The target was a virulence factor domain-containing protein from an Actinomycetes bacterium.

Target sequence: MIRWRDIPAQVIARRGRDTARRLMPESFQEAIDAAAMVAGLTGSDEYAASFRTERRPCGEDLEAEAEAAYQRLLAEWTPEVLRAAVRSGGLREGGAG

Starting minibinder sequence: PPSPEEQIRAAQAAIAVLQGVELSDATVEADRRSLRAFLSEILERNRGVNPFLAKNAAGAIVLLDRAESASEQYDVVAFVIGVLEEVVRRNRRQ

Here is the predicted structure of the unmutated complex.
């Protein structure tokens, strides 16, 4: 998965050159942009430096894995959770990221 | 300023290039250099034109600079393809 600080941006399930991808809805990019403004990271270098990869083992059906992860993130990252992350500058509840 | 059709064509061309890359652990530094140049071109062409693509390209370059294997480089490639597919989708919707 690709995220900006703690906010998910894209799900990628990959095995070698085979990939399945799910870009999070546009509201997530809007949240990332708003969180960057709150965090004072509107400069291009610091904004770019906050991107992270997160890797997990996945099963053999890449499309099913990507869709399942996408749906779990949508359920986890409700509009309320997104707004809270924006207020804390892109950090999930608990602050220390 | 590029039209929606021009942006779609450029994004689809970039996707085709990225889908065809062949990366190897034996050539990690050369592959990083080639990919970095390609992503920097995308960033510079879209700075002030398509902020979504430019911001994600800048992020992709940082992730690429951290990548230590062909596998990690393929993750960055997949990320950029996903962003480019969204650029196509948005320009078709207006």
């Amino acid at each position: 998965m690709i995220r900006w600080r703690d906010i998910p941006a894209q799900v990628i399930a990959r095995r070698g050159r085979d990939t399945a991808r799910r870009l999070m809805p546009e509201s997530f990019q809007e949240a990332i942009d708003a969180a960057a403004m709150v965090a004072g990271l509107t400069g291009s270098d610091e904004y770019a430096a906050s991107f992270r990869t997160e890797r997990r083992p996945c099963g053999e059906d890449l499309e099913a894995e990507a869709e399942a992860a996408y749906q779990r993130l949508l359920a986890e990252w409700t509009p309320e959770v997104l707004r809270a992350a924006v207020r804390s500058g892109g950090l999930r509840e608990g602050g220390a990221g | 300023p590029p039209s929606p059709e021009e942006q779609i064509r450029a994004a689809q061309a970039a996707i085709a290039v990225l889908q065809g890359v062949e990366l190897s652990d034996a050539t990690v530094e050369a592959d990083r250099r080639s990919l970095r140049a390609f992503l920097s071109e995308i960033l510079e062409r879209n700075r002030g034109v398509n902020p979504f693509l430019a911001k994600n390209a800048a992020g992709a370059i940082v992730l690429l600079d951290r990548a230590e294997s062909a596998s990690e480089q393929y993750d960055v490639v997949a990320f950029v393809i996903g962003v480019l597919e969204e650029v196509v989708r948005r320009n078709r919707r207006q």

Every structure and every verdict on binding here came from computation, not from experiment.

The first mutant combined Tyr74Pro, Ala78Gly and Phe79Ile in the binder's fourth helix. Tyr74 had rested on target Arg14 and Arg17, Ala78 on target Ile12, and Phe79 on target Ile2, Gln10 and Phe51. Predicted affinity was far lower, so the starting design remained the incumbent, the best design so far. No reliable bound structure emerged. Proline and glycine both tend to destabilize helices, which may have compounded the loss of two aromatic rings.

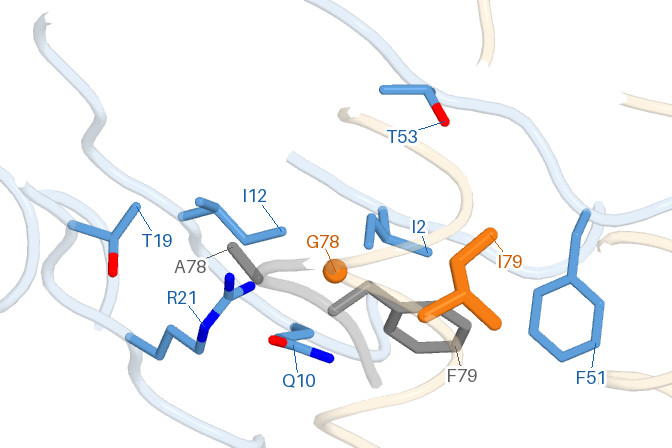
Phe79Ile and Ala78Gly near target Ile2, Gln10, Ile12 and Phe51, with old side chains in gray, new ones in orange and target residues in blue. Throughout, dashed lines are the polar contacts of just the one model drawn; some don't hold up in repeat predictions, and the text doesn't count them.

Leu63Met altered a residue of the binder's third helix that lay against target Ile2, Phe51, Arg52 and Thr53. The mutant was expected to be a weaker binder and was set aside. Methionine reached only Ile2 and Phe51, suggesting that branched leucine filled this site better than a flexible, unbranched chain.

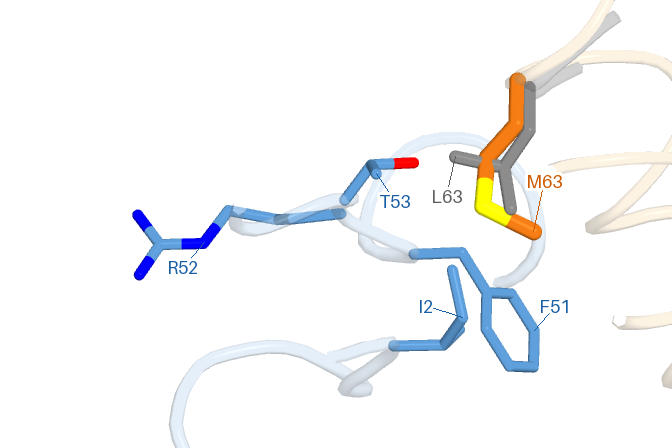
Leu63Met beside target Ile2, Phe51, Arg52 and Thr53.

Tyr74Leu, made alone, replaced the ring that lay on target Arg14 and Arg17. The predicted effect was positive, and this mutant became the incumbent. Leucine touched only Arg14, so added contact did not explain the gain. It may have suited the helix, or the hydrocarbon stem of that arginine, better than tyrosine had.

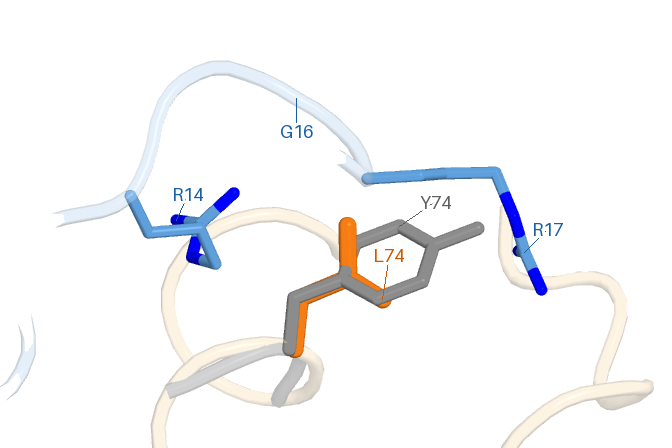
Tyr74Leu beside target Arg14, Gly16 and Arg17.

In the third helix, Asn56Met changed a residue that only grazed target Gln29 and Phe51. Predicted affinity was lower, and asparagine stayed. Methionine settled against Phe51, but binder Phe79 lost its own contact with that ring. The new interaction may have come at the expense of a more useful one.

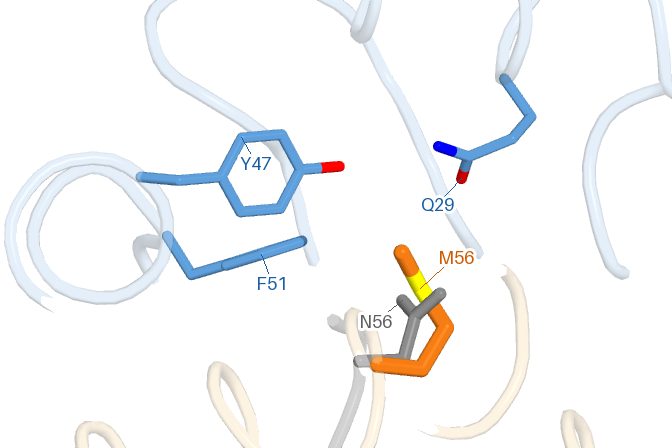
Asn56Met near target Gln29, Tyr47 and Phe51.

Asp75Glu lengthened a fourth-helix side chain that formed salt bridges with target Arg14 and Arg55. The predicted effect was neutral, and the incumbent was retained. Glutamate paired only with Arg55, so keeping the charge and that bridge was apparently sufficient.

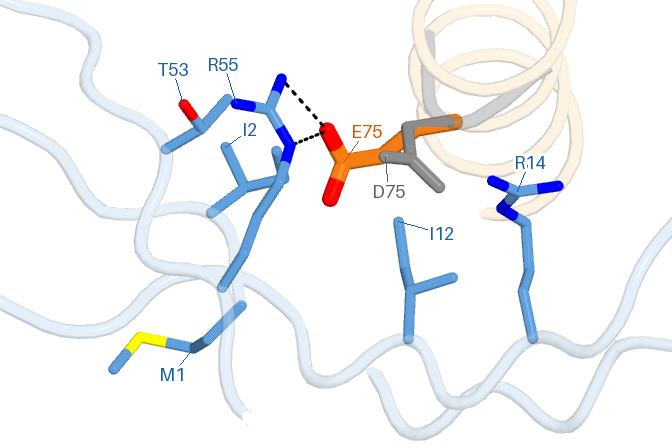
Asp75Glu with target residues including Arg14 and Arg55.

The next mutant joined Ala78Lys with Arg93Tyr. Ala78 had touched target Ile12, while Arg93, near the binder's C-terminus, had paired with target Glu26. It was expected to be a much weaker binder and was discarded. The model found no convincing docked arrangement. Lysine would have brought positive charge near target Arg21, and tyrosine could not form the salt bridge, but their effects could not be separated.

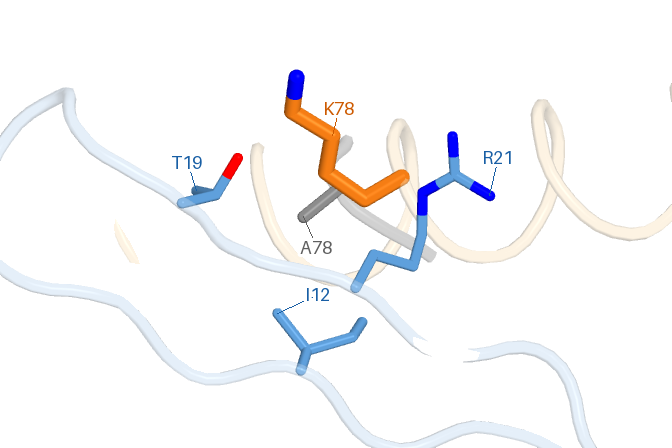
Ala78Lys near target Ile12, Thr19 and Arg21.

Lys55Arg, Glu72Asp and Arg89Lys each preserved a charge. Binder Lys55, in the third helix, had paired with target Asp33 and leaned on target Tyr47. In the fourth helix, Glu72 had touched target Arg55, and Arg89 had brushed target Leu23. The predicted effect was strongly negative, and none was kept. Arginine reproduced both contacts of Lys55, Asp72 formed a salt bridge with target Arg55, and Lys89 made no lasting contact. These modest differences did not account for so large a loss.

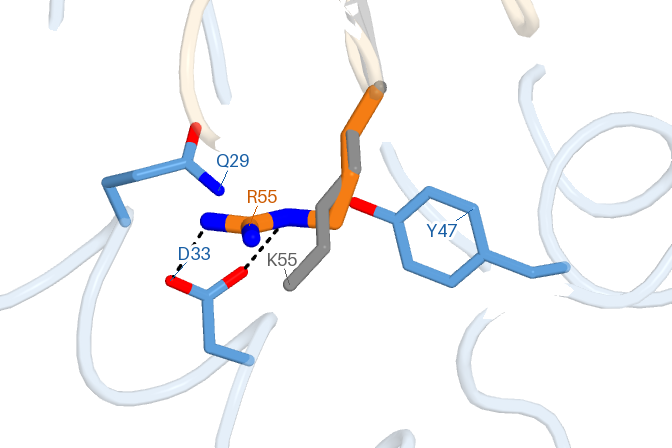
Lys55Arg beside target Gln29, Asp33 and Tyr47.

Lys55Tyr put an uncharged ring in place of the lysine that engaged target Asp33 and Tyr47. Predicted affinity fell sharply, leaving the incumbent in place. Tyrosine still met Tyr47, but the salt bridge to Asp33 was gone. That charge pair probably mattered, although the preceding mutant had fared badly even with it intact.

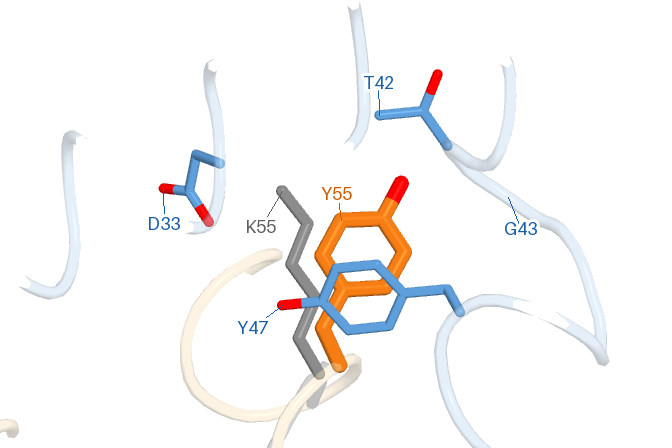
Lys55Tyr near target Asp33, Thr42, Gly43 and Tyr47.

Ser71Asp, Ala78Glu and Ile81Leu were then combined along the fourth helix. Ser71 had hydrogen-bonded to target Arg14, Ala78 had touched target Ile12, and Ile81 had rested on target Arg21. This mutant was expected to be a stronger binder and became the incumbent. Asp71 formed salt bridges with target Arg14 and Arg55. Glu78 lay across target Ile12, Arg14 and Thr19 and paired with Arg17 and Arg21, both of which Leu81 only skimmed. Adding negative charge opposite so many arginines was the likely benefit, though no substitution was isolated.

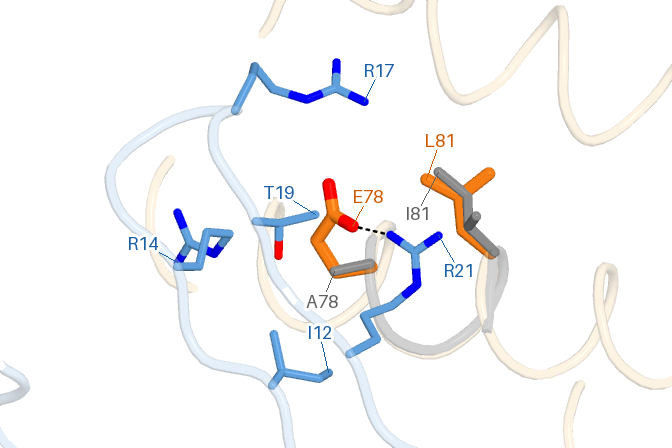
Ala78Glu and Ile81Leu among target Ile12, Arg14, Arg17, Thr19 and Arg21.

Val62Ser was paired with Arg90Ala. Val62, in the third helix, had sat against target Ala48 and Ala49, and Arg90, in the fourth, had formed a salt bridge with target Glu26. Predicted affinity was higher, and both substitutions were carried forward. Serine stayed against Ala48 and hydrogen-bonded to its backbone. Ala90 made no persistent contact, and binder Arg93 also let go of Glu26. The new hydrogen bond, or less positive charge facing an arginine-rich target, may have outweighed those losses.

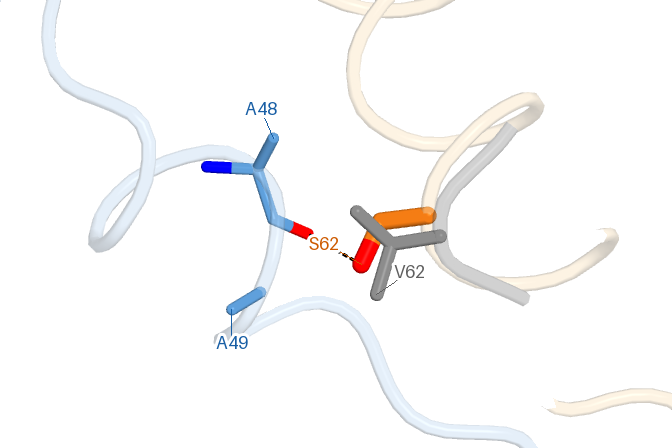
Val62Ser beside target Ala48 and Ala49.

Glu85Asn and Glu86Val removed neighboring acids from the fourth helix, the former paired with target Arg21 and the latter resting on target Leu23. The predicted effect was strongly negative, so both glutamates stayed. Valine still touched Leu23, but asparagine scarcely reached Arg21. The lost salt bridge was a plausible cause, as was the poorer helix-forming tendency of both replacements.

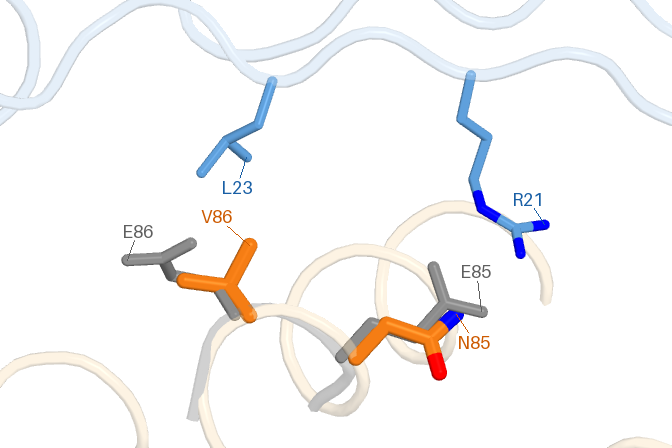
Glu85Asn and Glu86Val beside target Arg21 and Leu23.

Another mutant carried Ser62Tyr, Glu78Leu and Leu81Phe. Ser62 had bonded to the backbone of target Ala48. Glu78, lying over target Ile12 and Arg14, had a hydrogen bond to Thr19 and a salt bridge to Arg21, which Leu81 lightly touched. A much weaker binder was predicted, and the incumbent stood. Tyr62 lay on target Ala48 and Ala49, Leu78 lay on target Ile12, Thr19 and Arg21, and Phe81 added little. The polar bonds at positions 62 and 78 vanished, as did a hydrogen bond from binder Arg66 to the backbone of Ala49. Nonpolar bulk seemed a poor replacement for them.

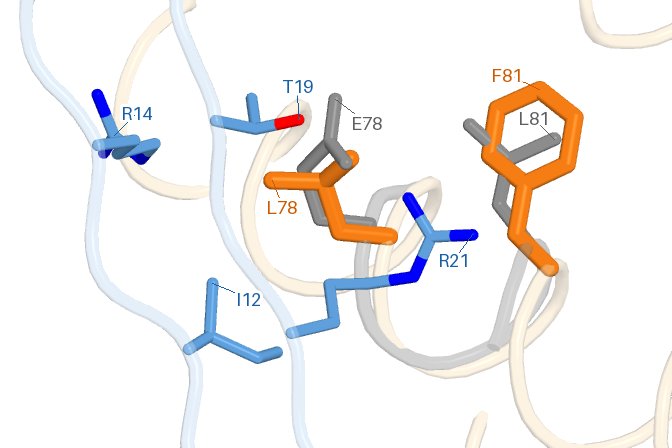
Glu78Leu and Leu81Phe near target Ile12, Arg14, Thr19 and Arg21.

Gly82Leu added a side chain where the fourth helix made only glancing contact with target Gln10 and Arg21. Predicted affinity was much lower, and glycine was retained. Leucine pressed against both residues, while binder Glu78 lost its hydrogen bond to target Thr19. Glycine had probably allowed a close approach that leucine obstructed.

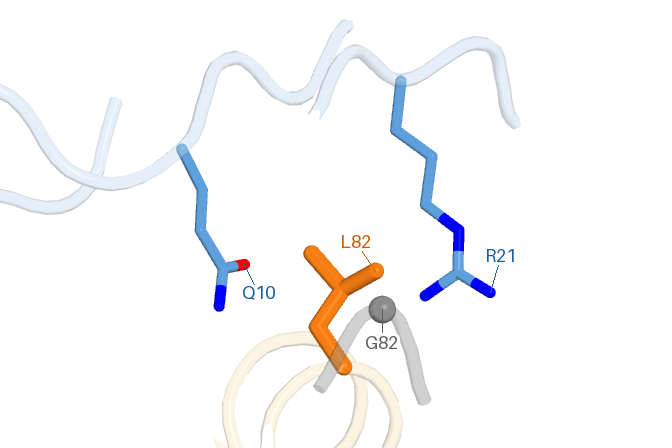
Gly82Leu beside target Gln10 and Arg21.

Gly59Met came together with Leu74Glu. Gly59, in the third helix, had just reached target Ala48 and Phe51, while Leu74 now lay along target Arg14, Gly16 and Arg17. The predicted effect was severely negative, and neither was adopted. The complex could not be modelled with confidence. Methionine may have crowded a tight spot, or glutamate may have been a poor substitute for nonpolar packing despite the nearby arginines.

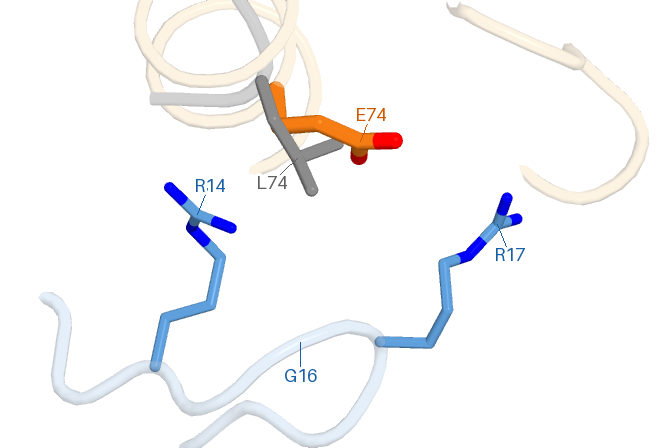
Leu74Glu near target Arg14, Gly16 and Arg17.

Ser62Glu, Asp75Met and Glu78Asn changed three polar anchors. Ser62 had bonded to target Ala48, Asp75 to target Arg14 and Arg55, and Glu78 to target Thr19 and Arg21. The mutant was expected to be a weaker binder and was not kept. Glu62 touched target Ala48 and Ala49 without the hydrogen bond, Met75 rested on target Ile12, and Asn78 hydrogen-bonded to Thr19 and Arg21. Giving up the salt bridges at positions 75 and 78 probably contributed.

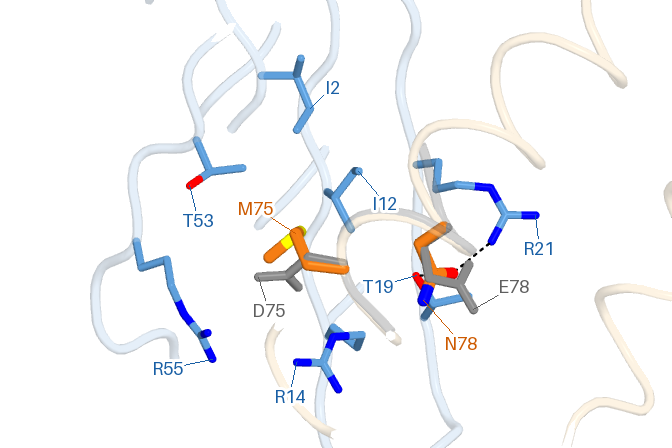
Asp75Met and Glu78Asn with target residues including Ile12, Arg14, Thr19, Arg21 and Arg55.

Asp71Ser restored the original residue where aspartate had paired with target Arg14 and Arg55. Predicted affinity was essentially unchanged, and the incumbent kept aspartate. Serine hydrogen-bonded to both arginines, so a charge appeared unnecessary here. This hinted that the earlier three-part gain owed more to Ala78Glu or Ile81Leu.

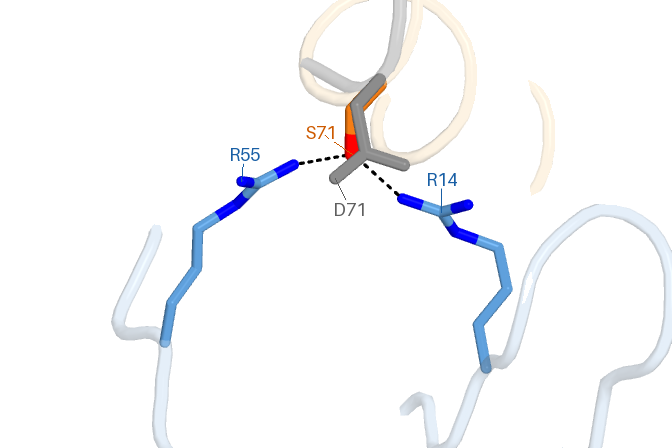
Asp71Ser beside target Arg14 and Arg55.

Phe79Leu exchanged the ring that contacted target Ile2, Gln10 and Phe51 for a smaller nonpolar group. The predicted effect was negative, so phenylalanine stayed. Leucine kept a backbone hydrogen bond to Gln10 but packed only against Ile2, which binder Leu63 no longer touched. The larger ring was probably needed to span this patch.

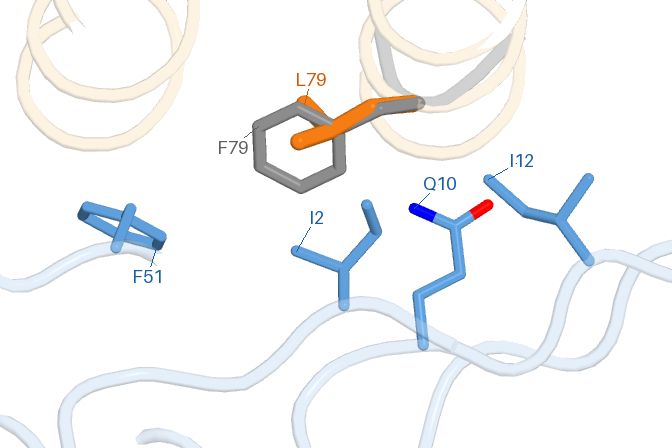
Phe79Leu among target Ile2, Gln10, Ile12 and Phe51.

Ser62Val, Leu74Tyr and Glu78Ala returned three positions to their starting residues. Ser62 had engaged target Ala48, Leu74 target Arg14, Gly16 and Arg17, and Glu78 target Ile12, Arg14, Thr19 and Arg21. Predicted affinity was lower, and the reversions were dropped. Valine lost the hydrogen bond, tyrosine missed Gly16, and alanine reached only Ile12. The result supported the incumbent's three residues as a group without ranking them.

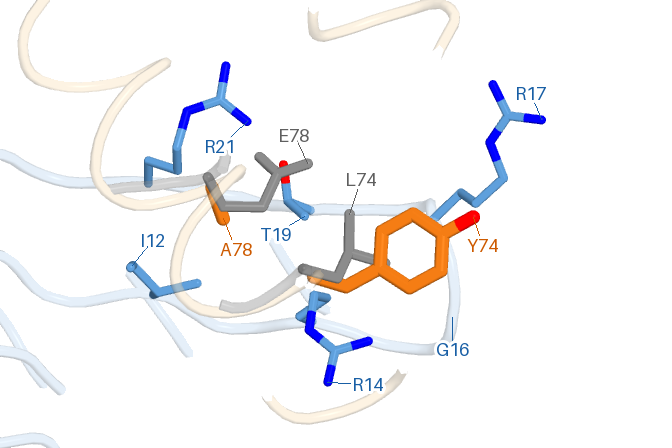
Glu78Ala and Leu74Tyr near target Ile12, Arg14, Gly16, Arg17, Thr19 and Arg21.

Leu18Val, in the first helix, was combined with Ala58Glu and Leu63Arg in the third. Leu18 and Ala58 had been in faint contact with target Arg17 and Ala48, respectively, while Leu63 had nestled against target Ile2, Phe51 and Arg52. This mutant was expected to be a far weaker binder and was rejected. It yielded no trustworthy complex. Placing a positive charge on a nonpolar patch beside Arg52 was a likely liability, though the other substitutions may have contributed.

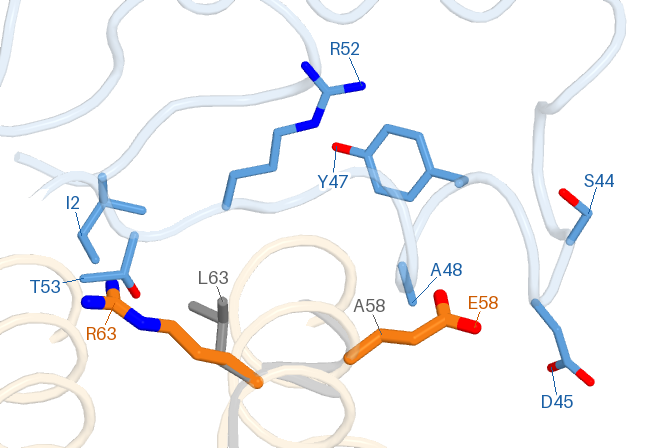
Leu63Arg and Ala58Glu, laid onto the earlier design's pose, with target residues including Ile2, Tyr47, Ala48 and Arg52.

The best design overall therefore carried Val62Ser, Ser71Asp, Tyr74Leu, Ala78Glu, Ile81Leu and Arg90Ala. Its interface was modelled with confidence, and its predicted affinity was far higher than that of the starting design.

Final minibinder sequence: PPSPEEQIRAAQAAIAVLQGVELSDATVEADRRSLRAFLSEILERNRGVNPFLAKNAAGAISLLDRAESADEQLDVVEFVLGVLEEVVRANRRQ

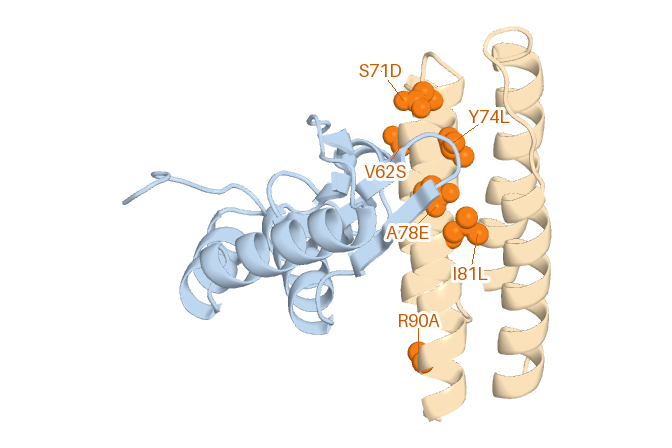
The final complex, with the target in pale blue, the binder in pale orange and side chains that differ from the start as orange spheres.

Taken together, the predictions favored a binder whose third and fourth helices supplied a nonpolar center bordered by polar contacts. Leu63 and Phe79 covered target Ile2 and Phe51, and even similar nonpolar replacements lowered predicted affinity. Target Arg14, Arg21 and Arg55 were best met by acids at binder positions 75, 78 and 85, although the evidence for 78 and 85 came from combined substitutions. Position 75 accepted either acid, position 71 accepted serine or aspartate, and position 74 favored leucine over tyrosine. On the third helix, the favored design offered Lys55 to target Asp33, and hydrogen bonds from Ser62 and Arg66 to the target backbone at Ala48, Ala49 and Phe51.

The predictions argued against bulk at Gly82, methionine at position 56 and tyrosine in place of Lys55. More tentatively, they disfavored helix-breaking residues in the fourth helix, positive charge at positions 63 and 78, and removing the acids that faced the target's arginines.